# Mutating a minibinder against a Clostridioides difficile 3'-5' exonuclease

Target exonuclease: MDNIISVLNDVVFLDIEVSGLDCLNSEILEVGAVKVKDWKIYTYESLIKNKFEVPVEVFSVCKNLDKNDLEIANEIELVEDRLVNFVEDSFIICHDLSLKKKFLEYHMPKLKNKFIDLIELAVILEPYYQDYSSEYLKITLTICNSKVENRAL

Starting binder: MERFRVYDADDFIEALKDLRSSRSGVPLRSSAAYSLAFIILVMERNGEDEAIEAIREVLEKRR

Predicted starting complex, target first:
């Protein structure tokens, strides 16, 4: 009988932050990846130096994204190589894959891994929910935080 | 700026908190870490065997 850790050896969870909605006219500004291997959690994160002016509203939406930090961040080509080495041949799981897949395919073409939308898993694991958007994930994590507080007592 | 980190999975809750304490003040690429947390919480809620089978089924469709 396999445990959850052994099944997760084949996956990496990934998220990106972008400067707009159209991958042809917008950039990837940040990546974050998480994987579980041999009972350890490995993480990679990086800001990505923008090549074009980032719209001011992006900084208000991403409150912890600092323009000065972007100016000194690594170029996307280096971050792509780091990410490729981090994910290896794993499946990549993203929440809200439809937008993020377009950005990754266009801006990080070396990343050849197969992508899975977290919603596919959520539908199977929680079949009774009406909404699997980012609000669904947020609600689930709110419940988790409440349980964590109770256990700490 | 880039970071690589390693945490013991046995202390998952504490690792998740450390991911949230990154320099940016936002959890380490919160969506990615929370996606993992979501899977683990659903496993606790619905049973480990159910979660394993669901993940395996989705992966097998994509192979």
């Amino acid at each position: 009988m396999d445990n959850i850790i052994s099944v997760l050896n084949d996956v990496v969870f990934l998220d990106i932050e972008v400067s707009g909605l159209d991958c042809l006219n917008s950039e990837i500004l940040e990546v974050g990846a998480v994987k579980v291997k041999d009972w350890k959690i490995y993480t990679y994160e990086s800001l990505i130096k923008n090549k074009f002016e980032v719209p001011v509203e992006v900084f208000s939406v991403c409150k912890n994204l600092d323009k000065n930090d972007l100016e000194i961040a690594n170029e996307i080509e280096l971050v792509e190589d780091r990410l490729v080495n981090f994910v290896e041949d794993s499946f990549i799981i993203c929440h809200d894959l439809s937008l993020k897949k377009k950005f990754l395919e266009y801006h990080m073409p070396k990343l050849k891994n197969k992508f899975i939308d977290l919603i596919e898993l959520a539908v199977i694991l929680e079949p009774y929910y009406q909404d699997y958007s980012s609000e669904y994930l947020k609600i689930t994590l709110t419940i988790c935080n409440s349980k964590v507080e109770n256990r700490a007592l | 700026m880039e970071r690589f980190r390693v945490y013991d999975a046995d202390d998952f809750i504490e690792a998740l908190k450390d991911l949230r304490s990154s320099r940016s003040g936002v959890p380490l690429r919160s969506s990615a870490a929370y996606s993992l947390a979501f899977i683990i919480l659903v496993m606790e809620r619905n049973g480990e065997d159910e979660a394993i089978e669901a993940i395996r089924e989705v992966l097998e469709k994509r192979r």

Nothing here rests on binding measurements; every structure and effect is predicted.

## L36A

Does L36A make the binder bind the target better?

Result: No, predicted binding stays about the same, and the starting design remains the parent. In the binder's second helix, L36 lies against target F13 and V36. Alanine still reaches F13 and trades V36 for V34, which suggests that a small nonpolar side chain is enough here.

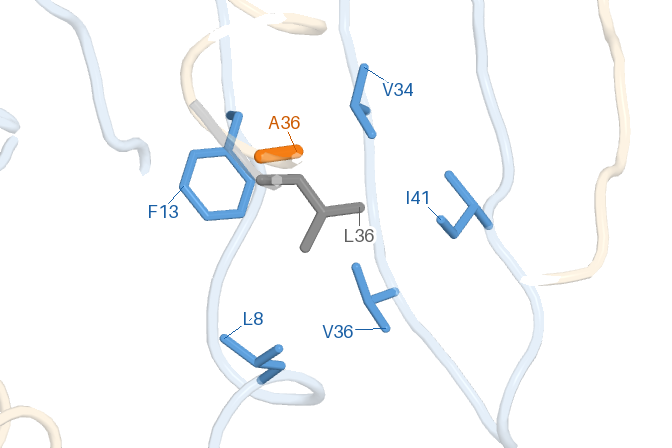
L36A near target F13, V34 and V36, with the old side chain gray, the new one orange and target residues blue. In every panel, a dashed line is a polar contact in that particular model; the discussion ignores those that don't recur across predictions.

## R5T and R63Y

Is complex formation favoured or disfavoured by R5T with R63Y?

Result: Neither; it is predicted to be essentially unaffected, so the parent stays. Position 5, in the binder's strand, hydrogen-bonds to target T43 through the backbone, and threonine preserves this. At the binder's C-terminus, tyrosine gives up arginine's salt bridge to target D10 and packing on F91, merely grazing K114. Those contacts appear dispensable.

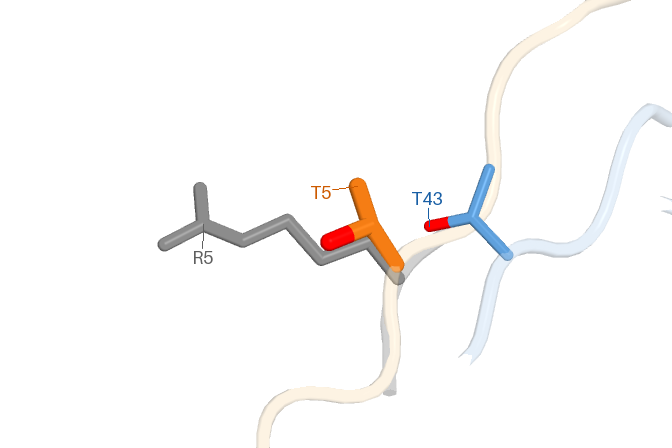
R5T beside target T43.

## Y7L and A32L

Do Y7L and A32L damage binding?

Result: They do; predicted binding suffers greatly, and both are dropped. In the parent, strand residue Y7 pairs with the backbone of target I41 and rests on T43, while A32 in the second helix sits against target F13 and L14. The variant has no reliable pose. Crowding at position 32 is plausible, but either mutation could be responsible.

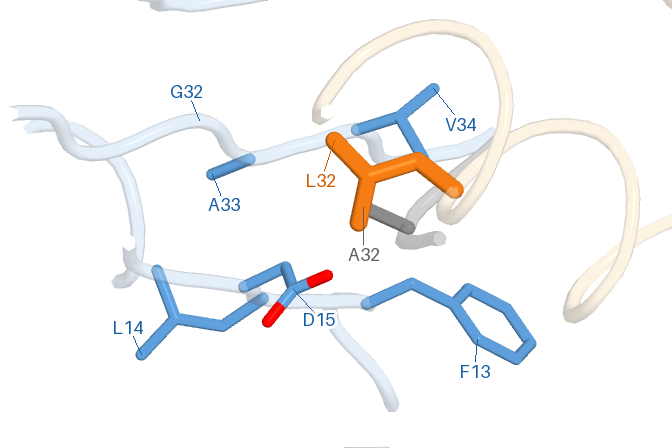
A32L among target F13, L14, D15 and V34.

## R3P and F38W

Does the binder hold the target better with R3P and F38W?

Result: No, modelled binding is about level, and neither is kept. Proline has no amide hydrogen to donate, and strand position 3 loses its backbone pairing and salt bridge with target E45, touching Y42 as the pose shifts. In the second helix, tryptophan retains phenylalanine's contacts with target A122 and L137, leaves L118, Y136 and T140, and reaches L125, E126, L141 and Y129, hydrogen-bonding to the last. Gains and losses may cancel.

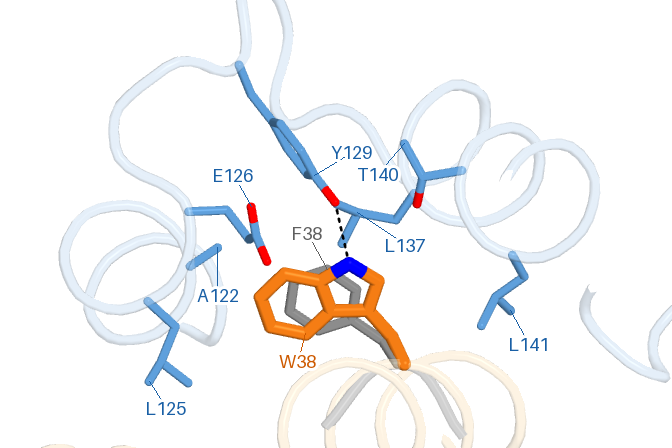
F38W with target A122, L125, Y129 and L137.

## A54R

Does A54R favour or disfavour the complex?

Result: The complex is predicted to be favoured, and this variant becomes the parent. In the binder's third helix, alanine touches only target I124. Arginine packs along I124 and L125 and hydrogen-bonds to the backbone of both. These residues end a target helix, where exposed carbonyls suit a positively charged donor, a likely source of the gain.

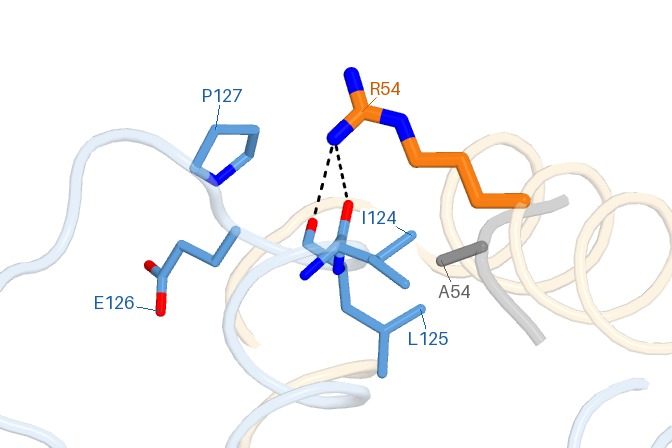
A54R beside target I124, L125, E126 and P127.

## D49E

Is D49E harmful to binding?

Result: It isn't; computed binding is stable, and the parent is unchanged. Neither acid makes a lasting target contact from this spot in the third helix, so lengthening the side chain while keeping its charge probably matters little.

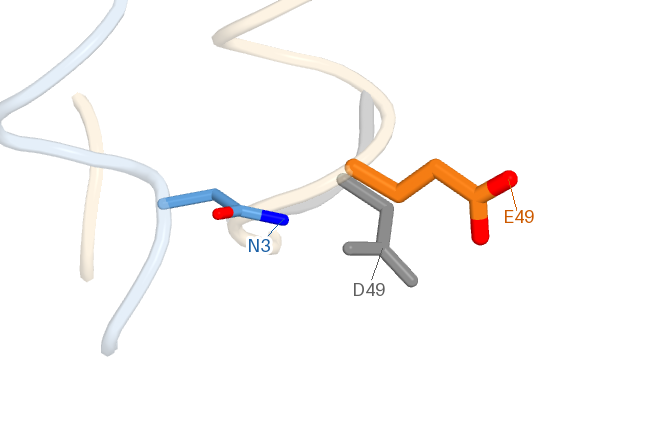
D49E near target N3.

## E2M and F4Y

Do E2M and F4Y improve binding?

Result: No, the variant is predicted to bind worse and is set aside. In the parent's strand, E2 forms a salt bridge with target R82 and hydrogen bonds with Y44 and N74, while F4 packs on Y44, R82 and F86. Methionine cannot replace those polar bonds and only brushes target I41 and Y42. Y4 pairs with the I41 backbone, and binder M1 and R3 lose their pairing with target L47 and E45. The strand seems to slip out of register, though the pair cannot be separated.

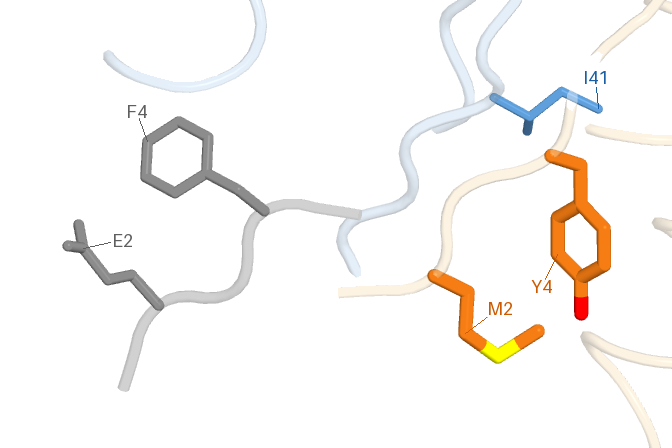
E2M and F4Y near target I41, with the old binder laid onto the new pose.

## A32F

Is complex formation helped or hindered by A32F?

Result: It is strongly hindered in the prediction, so alanine stays. Its methyl group fits against target F13, L14 and A33, whereas with phenylalanine no dependable pose emerges. Together with the earlier variant carrying leucine here, this suggests that the helix lies too close to the target's sheet to admit a large side chain.

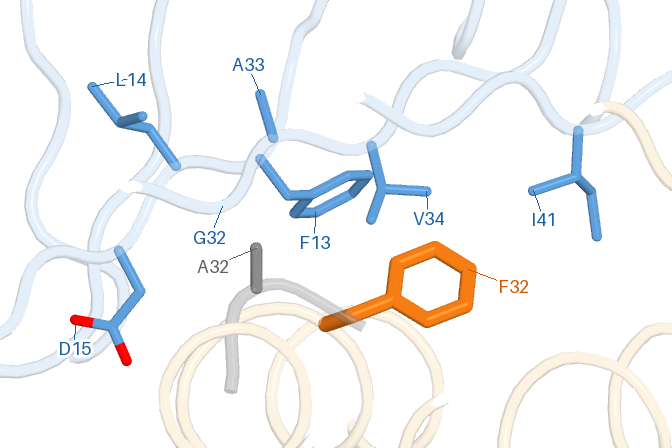
A32F among target F13, L14, G32 and A33.

## R5I

Does R5I damage binding?

Result: It does; modelled binding weakens, and the mutation is discarded. The backbone pairing of position 5 with target T43 disappears, and isoleucine packs on K40 instead. The pose shifts, and binder M1 and E2 lose contacts with target L47, Y44 and S46. Threonine is also branched yet kept the pairing, so isoleucine's hydrophobicity may be what favours another alignment.

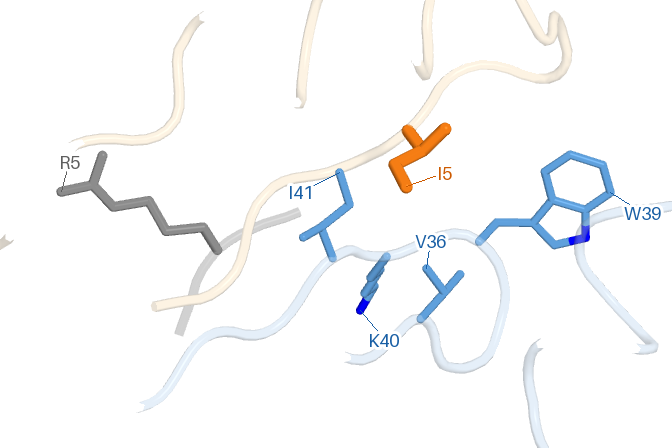
R5I near target V36, W39, K40 and I41, with the old binder laid onto the new pose.

## V42Q

Does V42Q make binding stronger?

Result: No, it is expected to stay about the same, and valine is retained. Both side chains pack on target L125 from the second helix, and glutamine also reaches Y129 with a hydrogen bond. Binder E2 and F38 lose some packing, perhaps offsetting the new bond.

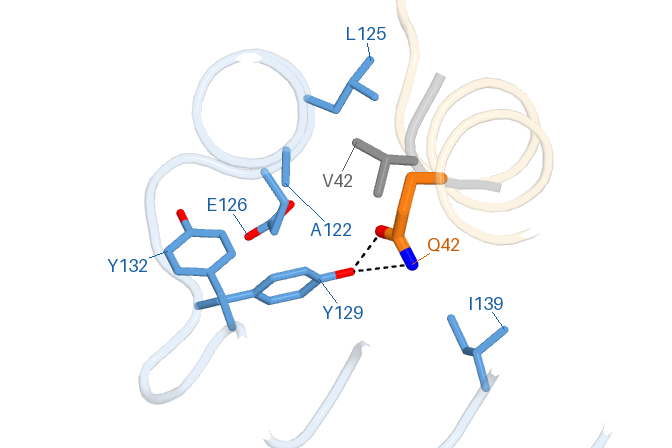
V42Q with target L125, E126 and Y129.

## I13V and F38S

Do I13V and F38S favour or disfavour the complex?

Result: They are predicted to disfavour it and are not carried forward. Valine in the first helix loses isoleucine's contact with target I5. F38 fills a largely hydrophobic patch that includes target L118, I119, A122, Y132 and Y136, while serine only skims I143. Emptying that patch is the likelier cost, although neither mutation is tested alone.

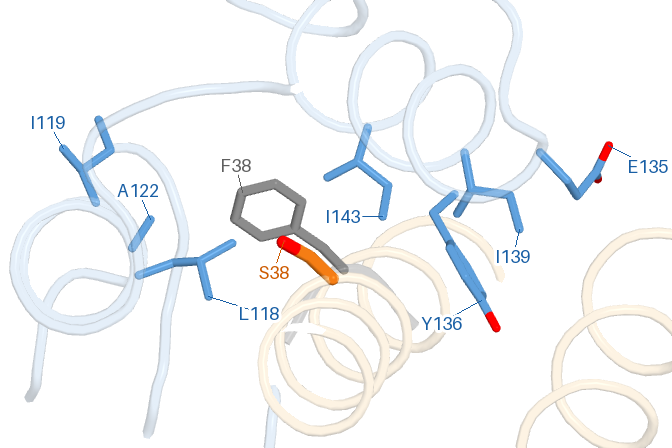
F38S with target L118, I119, A122, Y136 and I143.

## D10N

Does binding suffer from D10N?

Result: It doesn't; predicted binding holds steady, and the parent stays. Aspartate in the binder's first helix has no persistent partner on the target. Neutral asparagine rests on target W39, a contact that apparently adds little.

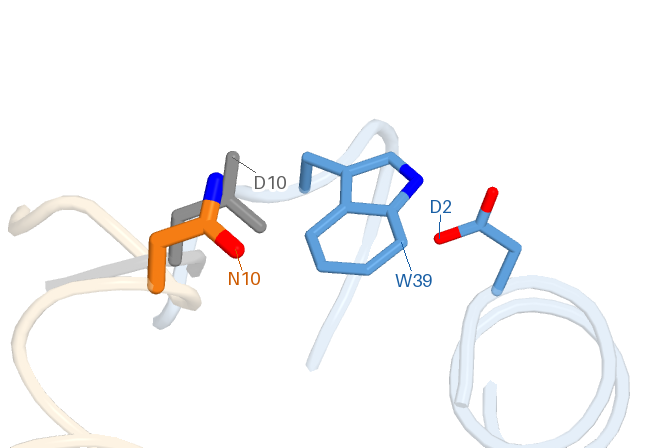
D10N near target D2 and W39.

## R5S

Does R5S make the binder bind better?

Result: Yes, predicted binding goes up, and this is the new parent. Serine makes the same backbone bond to target T43 as arginine, and some contacts elsewhere are lost, so the contacts do not explain the gain. Polar arginine, threonine and serine all preserve the pairing that isoleucine loses.

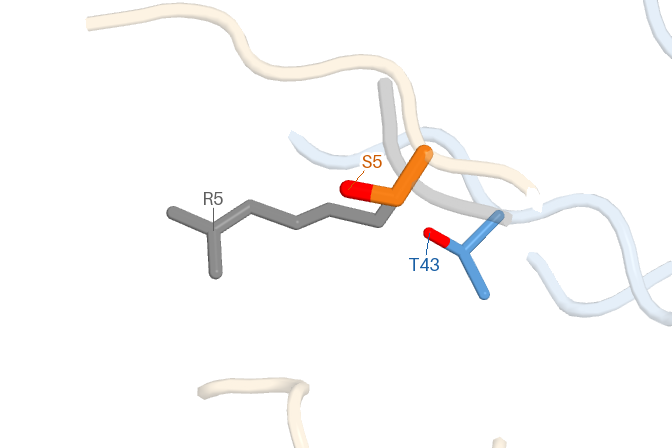
R5S beside target T43.

## F4W and S30W

Is the complex favoured or disfavoured by F4W with S30W?

Result: Disfavoured, according to the model, and both are left behind. W4 keeps phenylalanine's packing on target Y44 and R82 but loses F86. In the loop before the second helix, S30 lightly touches target D15, G32, A33 and E45, whereas tryptophan finds no steady partner. Neighbouring binder L28, R29 and S31 lose contacts, so the added bulk may disturb this loop, though position 4 could also contribute.

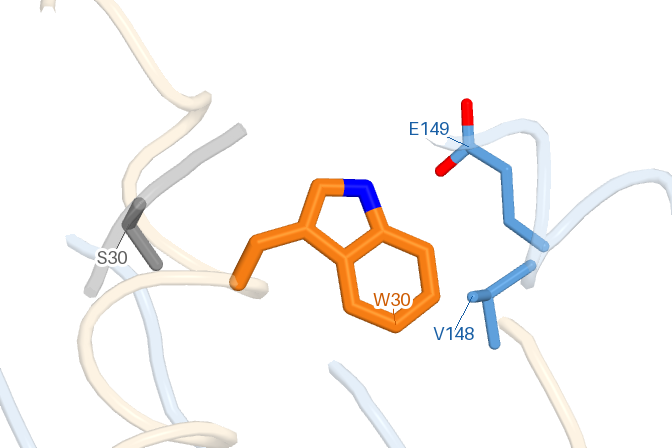
S30W near target V148 and E149, with the old binder laid onto the new pose.

## R3A and I52W

Do R3A and I52W impair binding?

Result: They do, and the predicted loss is large; neither is kept. A3 retains the backbone pairing with target E45 but loses arginine's salt bridge and packing. In the third helix, W52 touches target N3, I4 and V7 as isoleucine does, exchanging D2 for L125. The variant carrying R3P lost the same salt bridge without a net penalty, so tryptophan's bulk is suspect, but unproven.

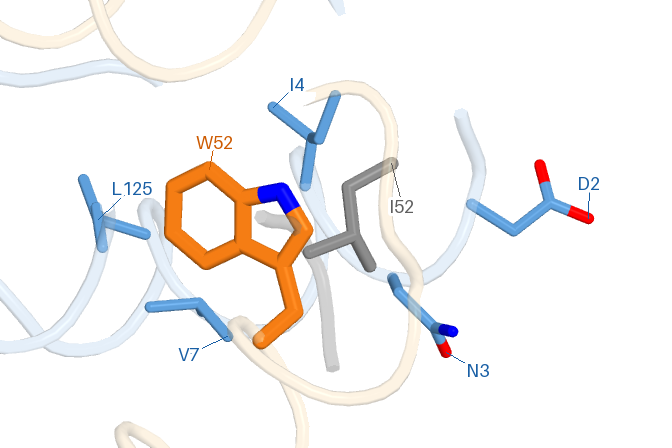
I52W among target N3, I4, V7 and L125.

## I39R and R45Q

Does the binder gain affinity from I39R and R45Q?

Result: No, it is predicted to bind far worse, and the parent stands. Both positions lie in the second helix. I39 nestles among target F13, L118, L121 and L125, and R45 forms salt bridges with target E126 and E135. In the shifted pose, R39 bridges to E126 and touches C144, while Q45 just grazes target W39. Placing a charge at a hydrophobic site probably hurts, and losing the original salt bridges may add to it.

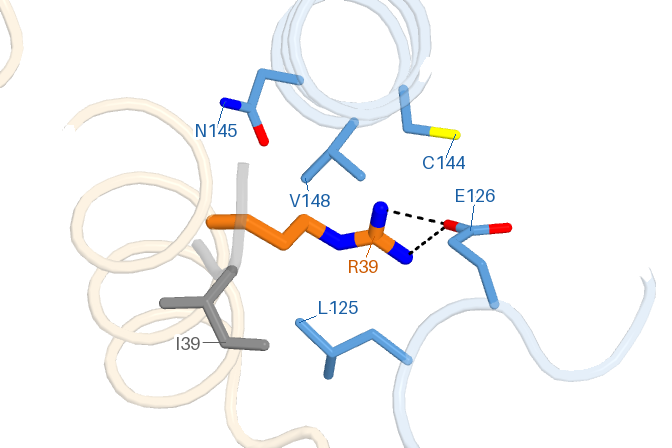
I39R with target L125, E126 and C144, the old binder laid onto the new pose.

## S24D and E48P

Do S24D and E48P favour or disfavour complex formation?

Result: They favour it in the prediction, and both enter the parent. Loop position 24 has no steady target contact before or after, and position 48 packs on target I4 either way, so the contacts leave the gain unexplained. Proline might stabilise the start of the third helix, but neither mutation can be credited alone.

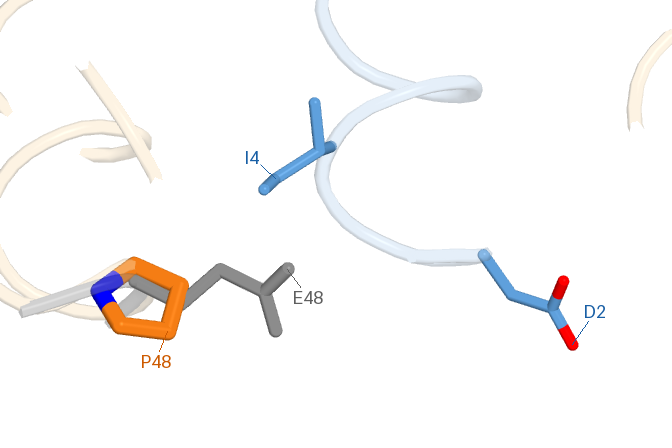
E48P near target D2 and I4.

## D8E

Does D8E weaken binding?

Result: It doesn't; computed binding is stable, and aspartate stays. At the end of the binder's strand, D8 only brushes target W39, while the longer glutamate forms a salt bridge with K40. Such a bridge may gain little if it competes with water.

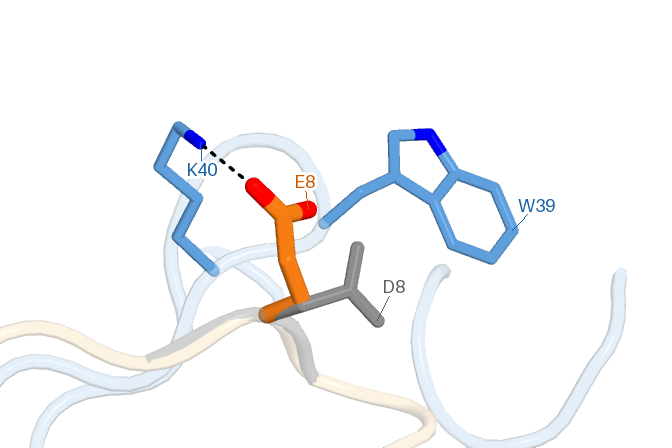
D8E beside target W39 and K40.

## F4L and V42R

Do F4L and V42R give tighter binding?

Result: No, predicted binding is far worse, and both are rejected. L4 keeps phenylalanine's contacts with target Y44 and F86 but loses R82. R42 retains valine's packing on target L125 and E126 and adds a salt bridge to E126. Meanwhile, binder N46 loses its packing on E126, and R54 its hydrogen bond to target I124. Arginine may disturb these neighbours, or the missing aromatic ring may matter more.

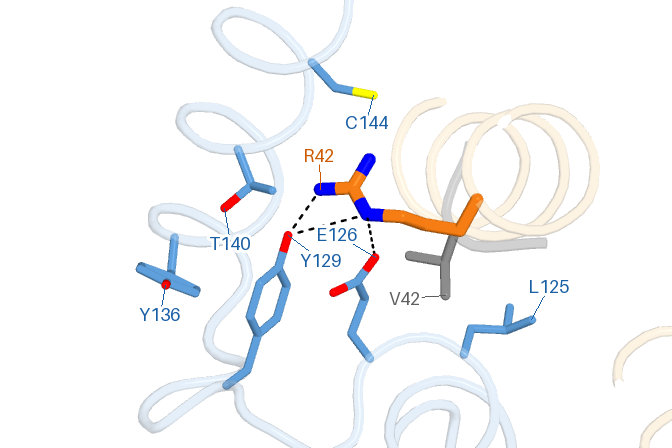
V42R with target L125, E126 and Y129.

## What this target wants from a binder

The best design carries R5S, S24D, E48P and A54R, and is predicted to bind far better than the starting binder.

Final binder: MERFSVYDADDFIEALKDLRSSRDGVPLRSSAAYSLAFIILVMERNGPDEAIERIREVLEKRR

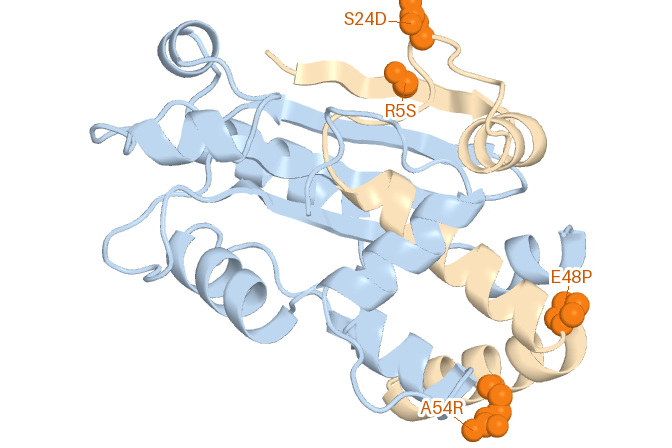
The whole final complex, target pale blue and binder pale orange, with side chains that differ from the start as orange spheres.

The predictions favour a binder strand paired in register with the target's W39 to L47 stretch. Binder E2 meets target R82, and F4 lies on Y44, R82 and F86; every variant replacing F4 fares worse, though each has a second mutation. Position 5 does best as serine and poorly as isoleucine.

In the second helix, they favour a small residue at 32 against target F13 and L14, an aromatic at 38 near target A122, and a hydrophobic residue at 39 among target F13, L118, L121 and L125. Binder R45 supplies a charged partner for target E126.

In the third helix, they favour arginine at 54, bonding to the backbone at target I124, and isoleucine at 52 beside target I4 and V7. P48 helps as a pair with loop residue D24.

The models argue against bulk at binder position 32 and, less certainly, against tryptophan at 30 or 52, serine at 38 and charge at 39. Added polar bonds at positions 8 and 42 bring no predicted gain, so preserving the strand pairing and hydrophobic fit appears to matter more than adding contacts.